User: The target is acylphosphatase, with this sequence: MDRVHLIISGRVQGVSYRYNAYNKARTLGLTGWVRNLANGDVETTAEGRREALEEFIAWCRRGPMLARVTSVKTEWLKATGEWSEFQVTY

The starting minibinder is: QPPRRPMTDEEREEALADFQRIYNKAKANGLSAEELSAKLEEYMDKPLPKYFDHESIAKNLAAYQEKIAEYVKAQQ

Predicted starting complex, target first:
């Protein structure tokens, strides 16, 4: 079990990024959360198997149809097991 | 926290009608696909989405994506 924290920049708000990330994370069996930041970025923390987290990061670099992702700042962390599901938060 | 629940048929029909209403207003006002997407996302941010089960949320996302694809195609 690993944890990743991502800051995703670009045209990533108002393009259903959070809801597509939520759906992708659930499919991968990840827990954690995703939210919009006031500066226009998307922030997410996800926990799970390393391979699933790597797939999630790869998806985050692409984003949904209308998104234009310019960077994904990645930080690997130790998992805590503190979430039982993946949620869109605010 | 209360457990997540599925949307009722009535709630789903209302959501689909609201997506169509938002789509129609966007078309009438000449909004970009990005502007329509933002309005549909605002609708999905209603307080109750966190209480619906994951399948119901996934169906709402699918309807959102269908409306965006339809709008982009109509602008060609």
């Amino acid at each position: 079990m690993d944890r990743v924290h991502l800051i995703i920049s670009g045209r990533v708000q108002g393009v259903s990024y959070r809801y597509n990330a939520y759906n992708k994370a659930r499919t991968l069996g990840l827990t954690g959360w995703v939210r919009n930041l006031a500066n226009g970025d998307v922030e997410t923390t996800a926990e799970g198997r390393r391979e699933a987290l790597e797939e999630f990061i790869a998806w985050c670099r692409r984003g949904p149809m209308l998104a234009r992702v310019t960077s994904v700042k990645t930080e690997w962390l130790k998992a805590t097991g503190e979430w039982s599901e993946f949620q869109v938060t605010y | 926290q209360p457990p997540r629940r599925p949307m009722t048929d009535e709630e789903r029909e209302e959501a689909l009608a609201d997506f169509q209403r938002i789509y129609n207003k966007a078309k009438a006002n000449g909004l970009s696909a990005e502007e329509l997407s933002a309005k549909l996302e605002e609708y999905m941010d209603k307080p109750l989405p966190k209480y619906f089960d994951h399948e119901s949320i996934a169906k709402n996302l699918a309807a959102y994506q269908e409306k965006i694809a339809e709008y982009v195609k109509a602008q060609q």

Reply: All structures and binding effects here are computed estimates, untested by experiment.

User: The first trial is p.Tyr64Phe. Binder Tyr64 rests against target Ser16 and hydrogen-bonds to its backbone. What happens?

Reply: Predicted binding is essentially unchanged, so the starting design remains the parent, the best design so far. Phe64 keeps the packing without the hydrogen bond, and binder Pro49 now meets target Tyr19. The hydroxyl seems dispensable.

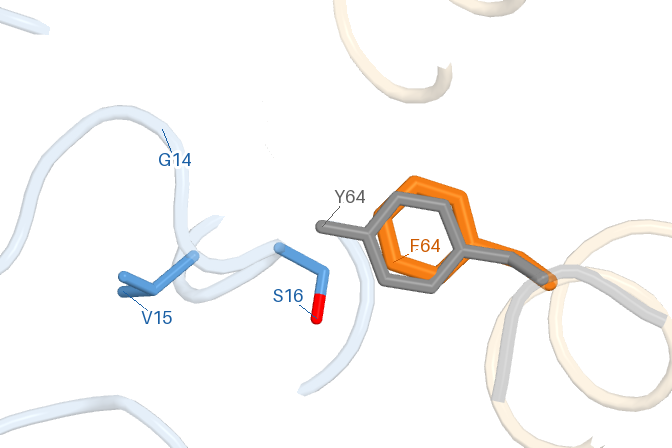
The p.Tyr64Phe swap beside target Gly14, Val15 and Ser16, with the old side chain gray, the new one orange and target residues blue. Throughout, dashed lines are the polar contacts of just the one model drawn; the text follows the consensus of the predictions, so the two can differ.

User: What about p.Ala58Tyr, where the alanine only grazes target Asn23?

Reply: Computed binding goes down sharply. Tyr58 finds no lasting contact, binder Met44 loses its backbone hydrogen bond to target Tyr19, and binder Leu61 leaves target Asn20. The ring may disturb how the binder sits.

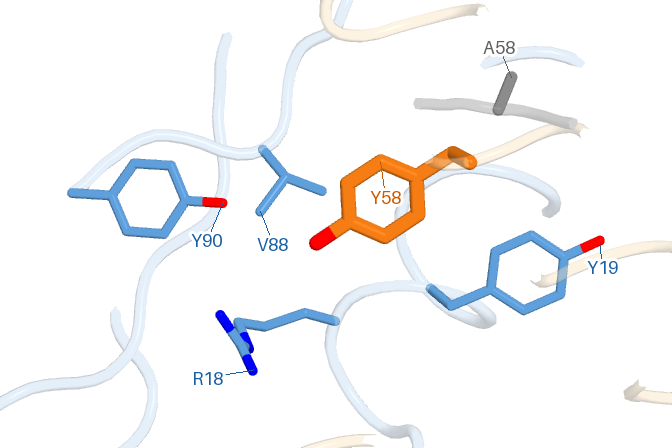
The p.Ala58Tyr swap with target Arg18, Tyr19 and Tyr90, the old binder overlaid on the new pose.

User: Next is p.Ala38His + p.Asp45Tyr. Ala38 shares a backbone hydrogen bond with target Gly14. Asp45 forms a salt bridge with target Arg18, and both packs against and hydrogen-bonds to target Tyr19 and Tyr90.

Reply: The predicted effect is strongly negative, and no reliable binding arrangement emerges. Losing the acid beside Arg18 is a plausible cause, but histidine could also crowd Gly14.

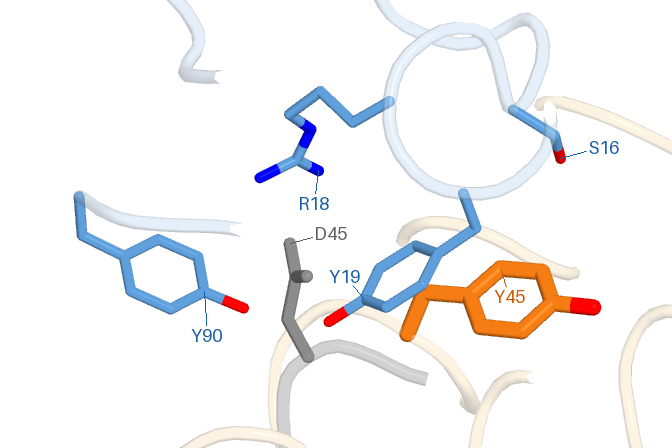
The p.Asp45Tyr swap with target Arg18, Tyr19 and Tyr90.

User: And p.Asp45Glu alone, at that same site by target Arg18, Tyr19 and Tyr90?

Reply: This is expected to be a much weaker binder. Glu45 keeps the salt bridge but loses both tyrosines, and binder Met44's backbone bond to Tyr19 goes too. Charge is apparently not enough: one extra methylene probably misplaces the carboxylate.

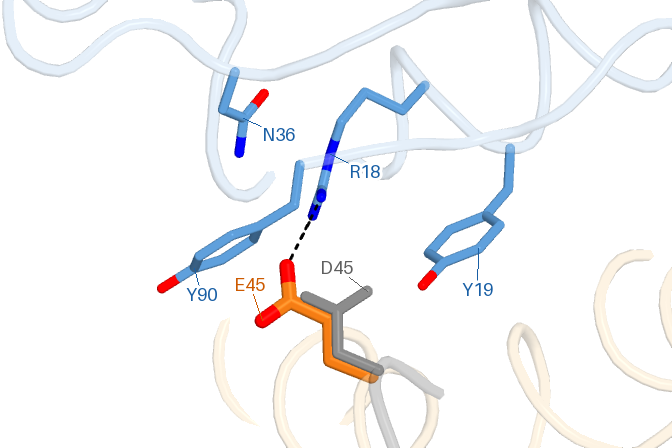
The p.Asp45Glu swap with target Arg18, Tyr19 and Tyr90.

User: How does p.Ile57Val + p.Tyr64Leu fare? Ile57 leans on target Tyr22, and Tyr64 on target Ser16.

Reply: The modelled interface deteriorates badly, leaving the binder's placement uncertain. Both side chains shrink, which may loosen the packing, but neither can be blamed individually.

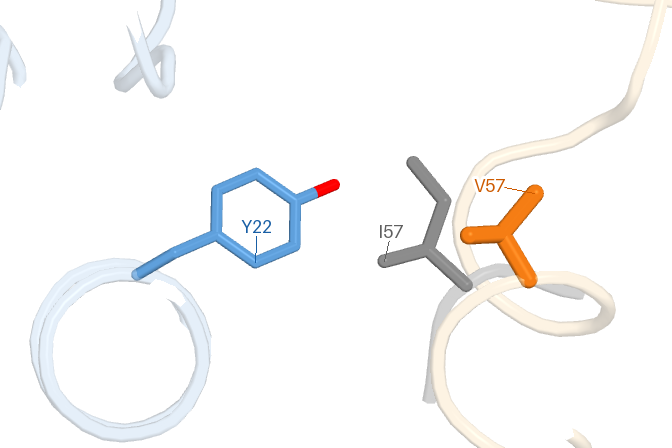
The p.Ile57Val swap near target Tyr22, with the variant superposed on the parent's pose.

User: Consider p.Asp45Tyr + p.Tyr64Lys, replacing the partners of target Arg18 and Ser16.

Reply: Predicted binding is greatly reduced, with no trustworthy pose. Removing an acid and adding a lysine probably suits this arginine-bearing surface poorly, and the ring over Ser16 is gone as well.

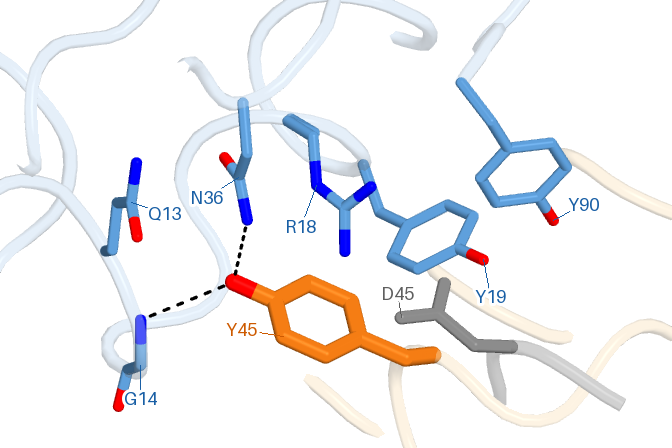
The p.Asp45Tyr swap with target Arg18, Tyr19 and Tyr90.

User: What of p.Ala33Met + p.Tyr64Leu? Ala33 just brushes target Leu66, while Tyr64 covers target Ser16.

Reply: Computed binding goes down steeply, and the complex is not reliably placed. Leu64 has now featured in two large losses, hinting that a flat ring matters, though it is never tested alone.

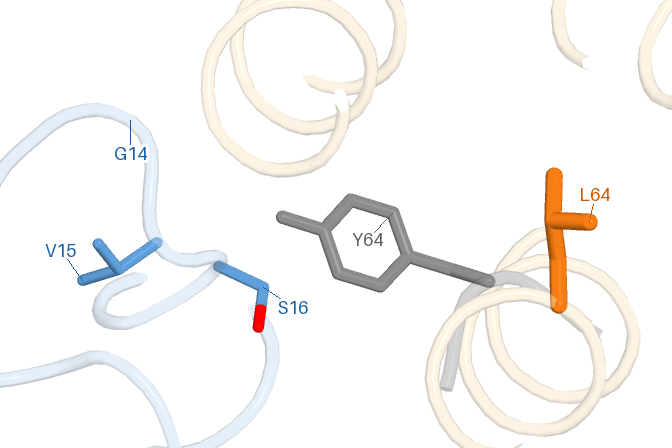
The p.Tyr64Leu swap near target Gly14, Val15 and Ser16, with the variant superposed on the parent's pose.

User: Now p.Ser37Asn + p.Met44Phe. Ser37 hydrogen-bonds to the backbone of target Gly14. Met44 touches target Tyr19 and bonds to it through its own backbone.

Reply: The pair has a large negative predicted effect and yields no dependable pose. Either bulkier residue might prevent the close approach that those backbone bonds require.

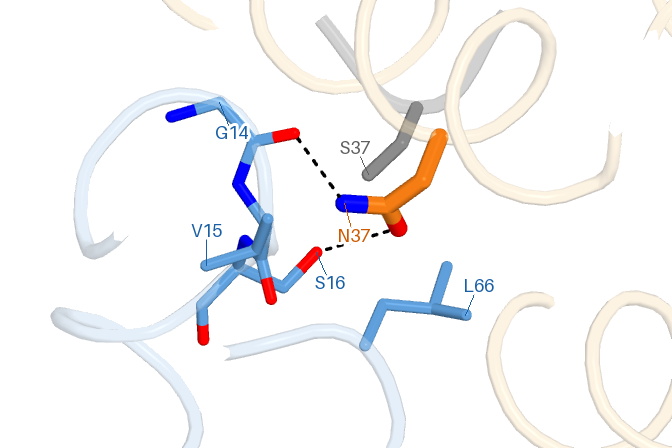
The p.Ser37Asn swap with target Gly14, Val15, Ser16 and Leu66.

User: And p.Ala38Thr + p.Ile57Arg, at the backbone bond to target Gly14 and the packing on target Tyr22?

Reply: Predicted binding is reduced. Thr38 keeps the backbone bond and adds another hydrogen bond to Gly14. Arg57 leaves Tyr22 to hydrogen-bond with target Tyr19, and binder Lys50 reaches target Tyr90. The new polar contacts may not repay the lost hydrophobic packing, since polar groups must shed water to form them.

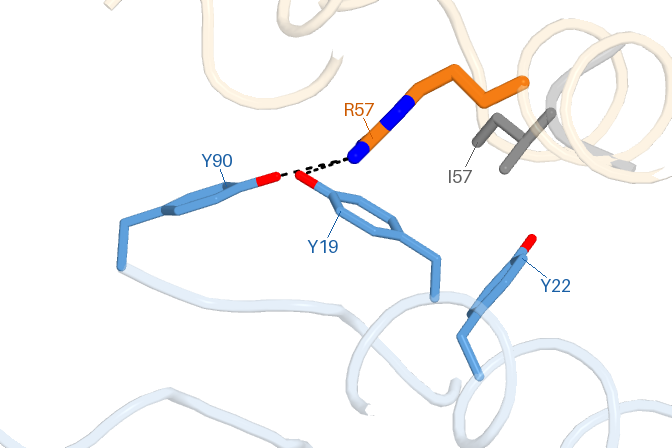
The p.Ile57Arg swap with target Tyr19, Tyr22 and Tyr90.

User: Take p.Ala33Thr + p.Glu41Arg. Ala33 skims target Leu66. Glu41 lies against target Gly14, hydrogen-bonds to the backbone of target Val15 and Ser16, and pairs with target Arg18.

Reply: A far weaker binder is expected, with no convincing pose. Reversing the charge beside Arg18 is the likelier cause, although Thr33 could contribute.

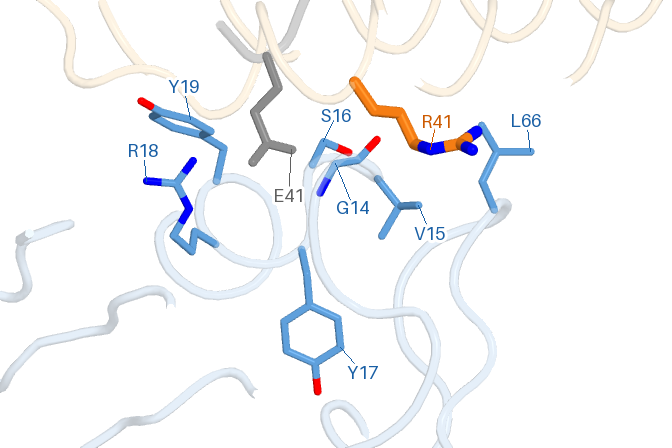
The p.Glu41Arg swap near target Gly14, Val15, Ser16 and Arg18, with the variant superposed on the parent's pose.

User: What does p.Ile68Val do? Ile68 sits against target Met65 and Leu66.

Reply: The modelled interface improves, and this variant becomes the parent. Val68 keeps Leu66 but gives up Met65, while binder Pro49 gains contact with target Tyr19. A smaller hydrophobic residue may let the binder settle better, though the contacts do not establish why.

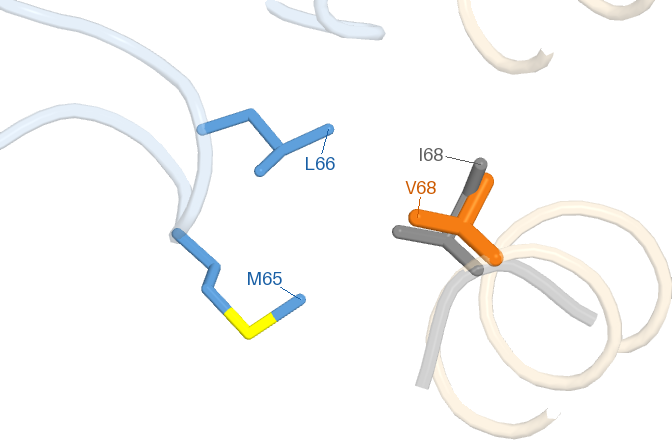
The p.Ile68Val swap with target Met65 and Leu66.

User: On that parent, how about p.Glu34Asp + p.Asp45Glu? Glu34 packs and forms a salt bridge with target Arg11. Asp45 engages target Arg18, Tyr19 and Tyr90.

Reply: Computed binding goes down heavily, and the pose becomes unreliable. Both charges survive, so reach probably matters. Glu45 was already costly alone, leaving the role of Asp34 unknown.

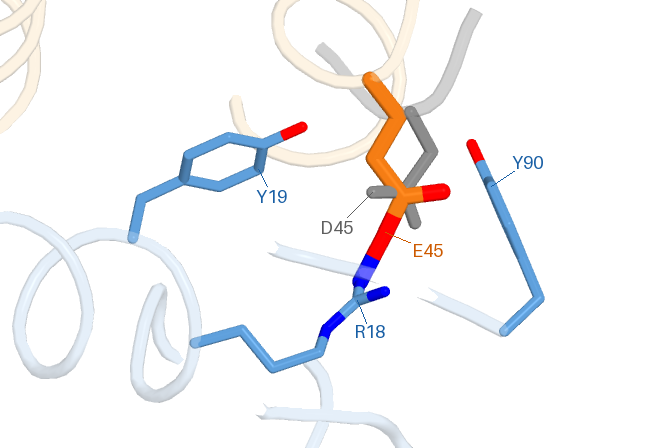
The p.Asp45Glu swap with target Arg18, Tyr19 and Tyr90.

User: What about p.Ala58Ile, at the alanine's faint contact with target Asn23?

Reply: The predicted effect is severely negative. There is no credible pose from which to read a cause.

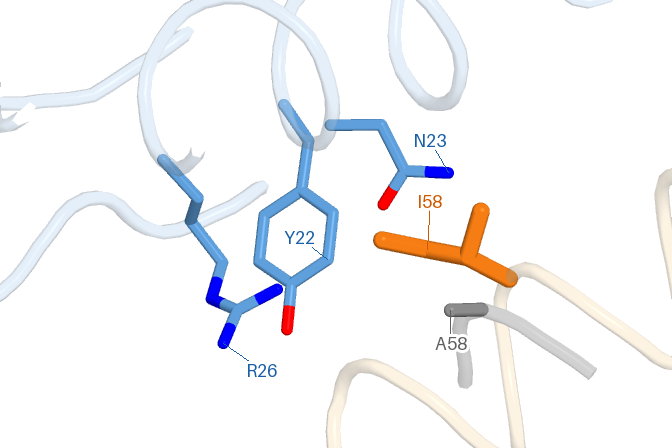
The p.Ala58Ile swap near target Tyr22, Asn23 and Arg26, with the variant superposed on the parent's pose.

User: And p.Pro47His + p.Ala58Ile? Pro47 has no persistent target contact, and Ala58 again grazes target Asn23.

Reply: Predicted binding is improved, and both swaps join Val68 in the parent. Ile58 packs against target Tyr22 and Asn23. Binder Glu41 gains contact with target Tyr19, while binder Met44 loses its backbone bond there. His47 makes no lasting target contact, yet it is all that separates this trial from the previous one. Replacing the rigid proline may let the binder adjust to accommodate isoleucine, but the contacts cannot confirm that.

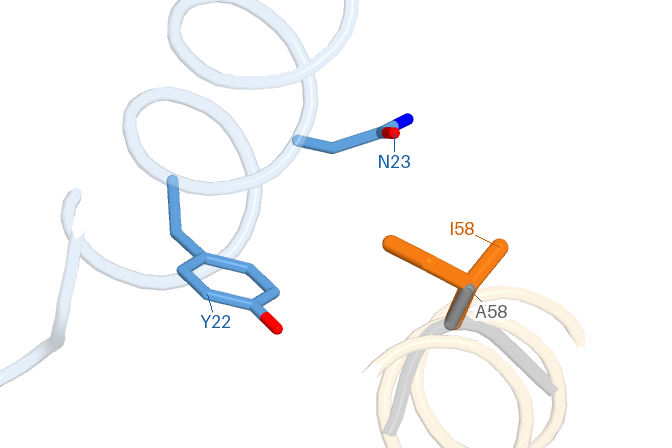
The p.Ala58Ile swap with target Tyr22 and Asn23.

User: Next comes p.Leu61His + p.Tyr64Asn. Leu61 lies against target Tyr19 and Asn20, and Tyr64 packs and hydrogen-bonds at target Ser16.

Reply: The modelled interface deteriorates. His61 keeps both contacts and adds a hydrogen bond to Asn20, but Asn64 holds nothing consistently. Binder Ile58 loses target Asn23, while binder Ala38, His54 and Ile57 gain contacts with target Gly14, Glu85 and Tyr19, respectively. Losing the ring over Ser16 may outweigh those gains, though His61 could share the blame.

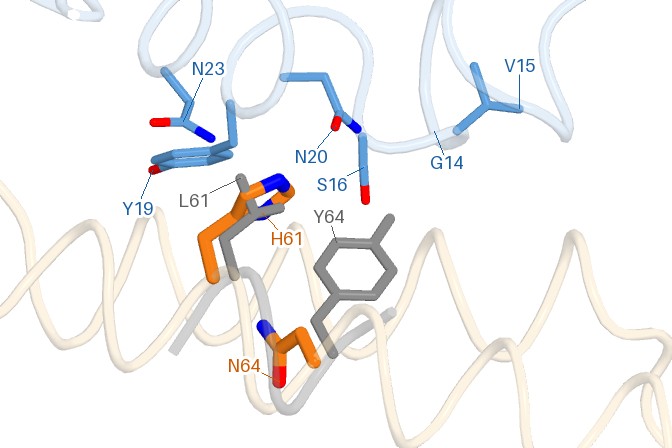
The p.Leu61His + p.Tyr64Asn swaps with target Ser16, Tyr19, Asn20 and Asn23.

User: And p.Tyr51Asn + p.Gln65Asn? Tyr51, in a loop, has no regular target contact, while Gln65 hydrogen-bonds to target Asn20.

Reply: Computed binding goes down, so the parent stays. Asn51 also stays clear of the target, Asn65 only brushes target Ser16 and Asn20, and binder Glu41 loses target Tyr19. The shorter amide probably cannot reach its partner, though an indirect effect of Asn51 is possible.

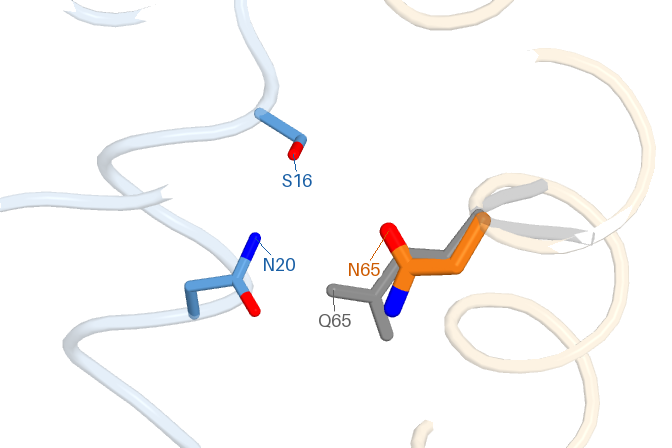
The p.Gln65Asn swap with target Ser16 and Asn20.

User: Which design is best overall?

Reply: The one carrying p.Pro47His + p.Ala58Ile + p.Ile68Val. It is expected to be a much stronger binder than the start, and its interface is modelled with confidence.

Its sequence is: QPPRRPMTDEEREEALADFQRIYNKAKANGLSAEELSAKLEEYMDKHLPKYFDHESIIKNLAAYQEKVAEYVKAQQ

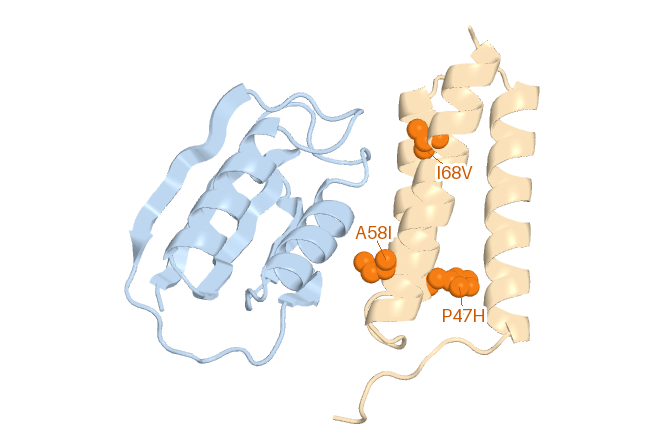
The whole final complex, with the target pale blue, the binder pale orange and the side chains that differ from the start as orange spheres.

User: What does this target want from a binder?

Reply: The predictions favor well-placed acids on the binder's second helix: Glu34 facing target Arg11, and Glu41 and Asp45 facing target Arg18. Asp45 has the clearest support, as its short side chain also suits target Tyr19 and Tyr90. Small residues at binder positions 37 and 38 appear to suit the backbone around target Gly14, and binder Met44 rests on Tyr19.

On the third helix, they favor mostly hydrophobic packing: His54 and Ile57 on target Tyr22, Leu61 on target Tyr19 and Asn20, an aromatic ring at position 64 over target Ser16, and valine at 68 against target Leu66. Binder Gln65 supplies an amide long enough to reach Asn20. Isoleucine at 58 is favored only alongside His47.

They disfavor glutamate at binder position 45 and tyrosine at 58. On the less certain evidence of paired swaps, they also disfavor a positive charge at 41, a non-aromatic residue at 64, and trading hydrophobic packing for extra hydrogen bonds.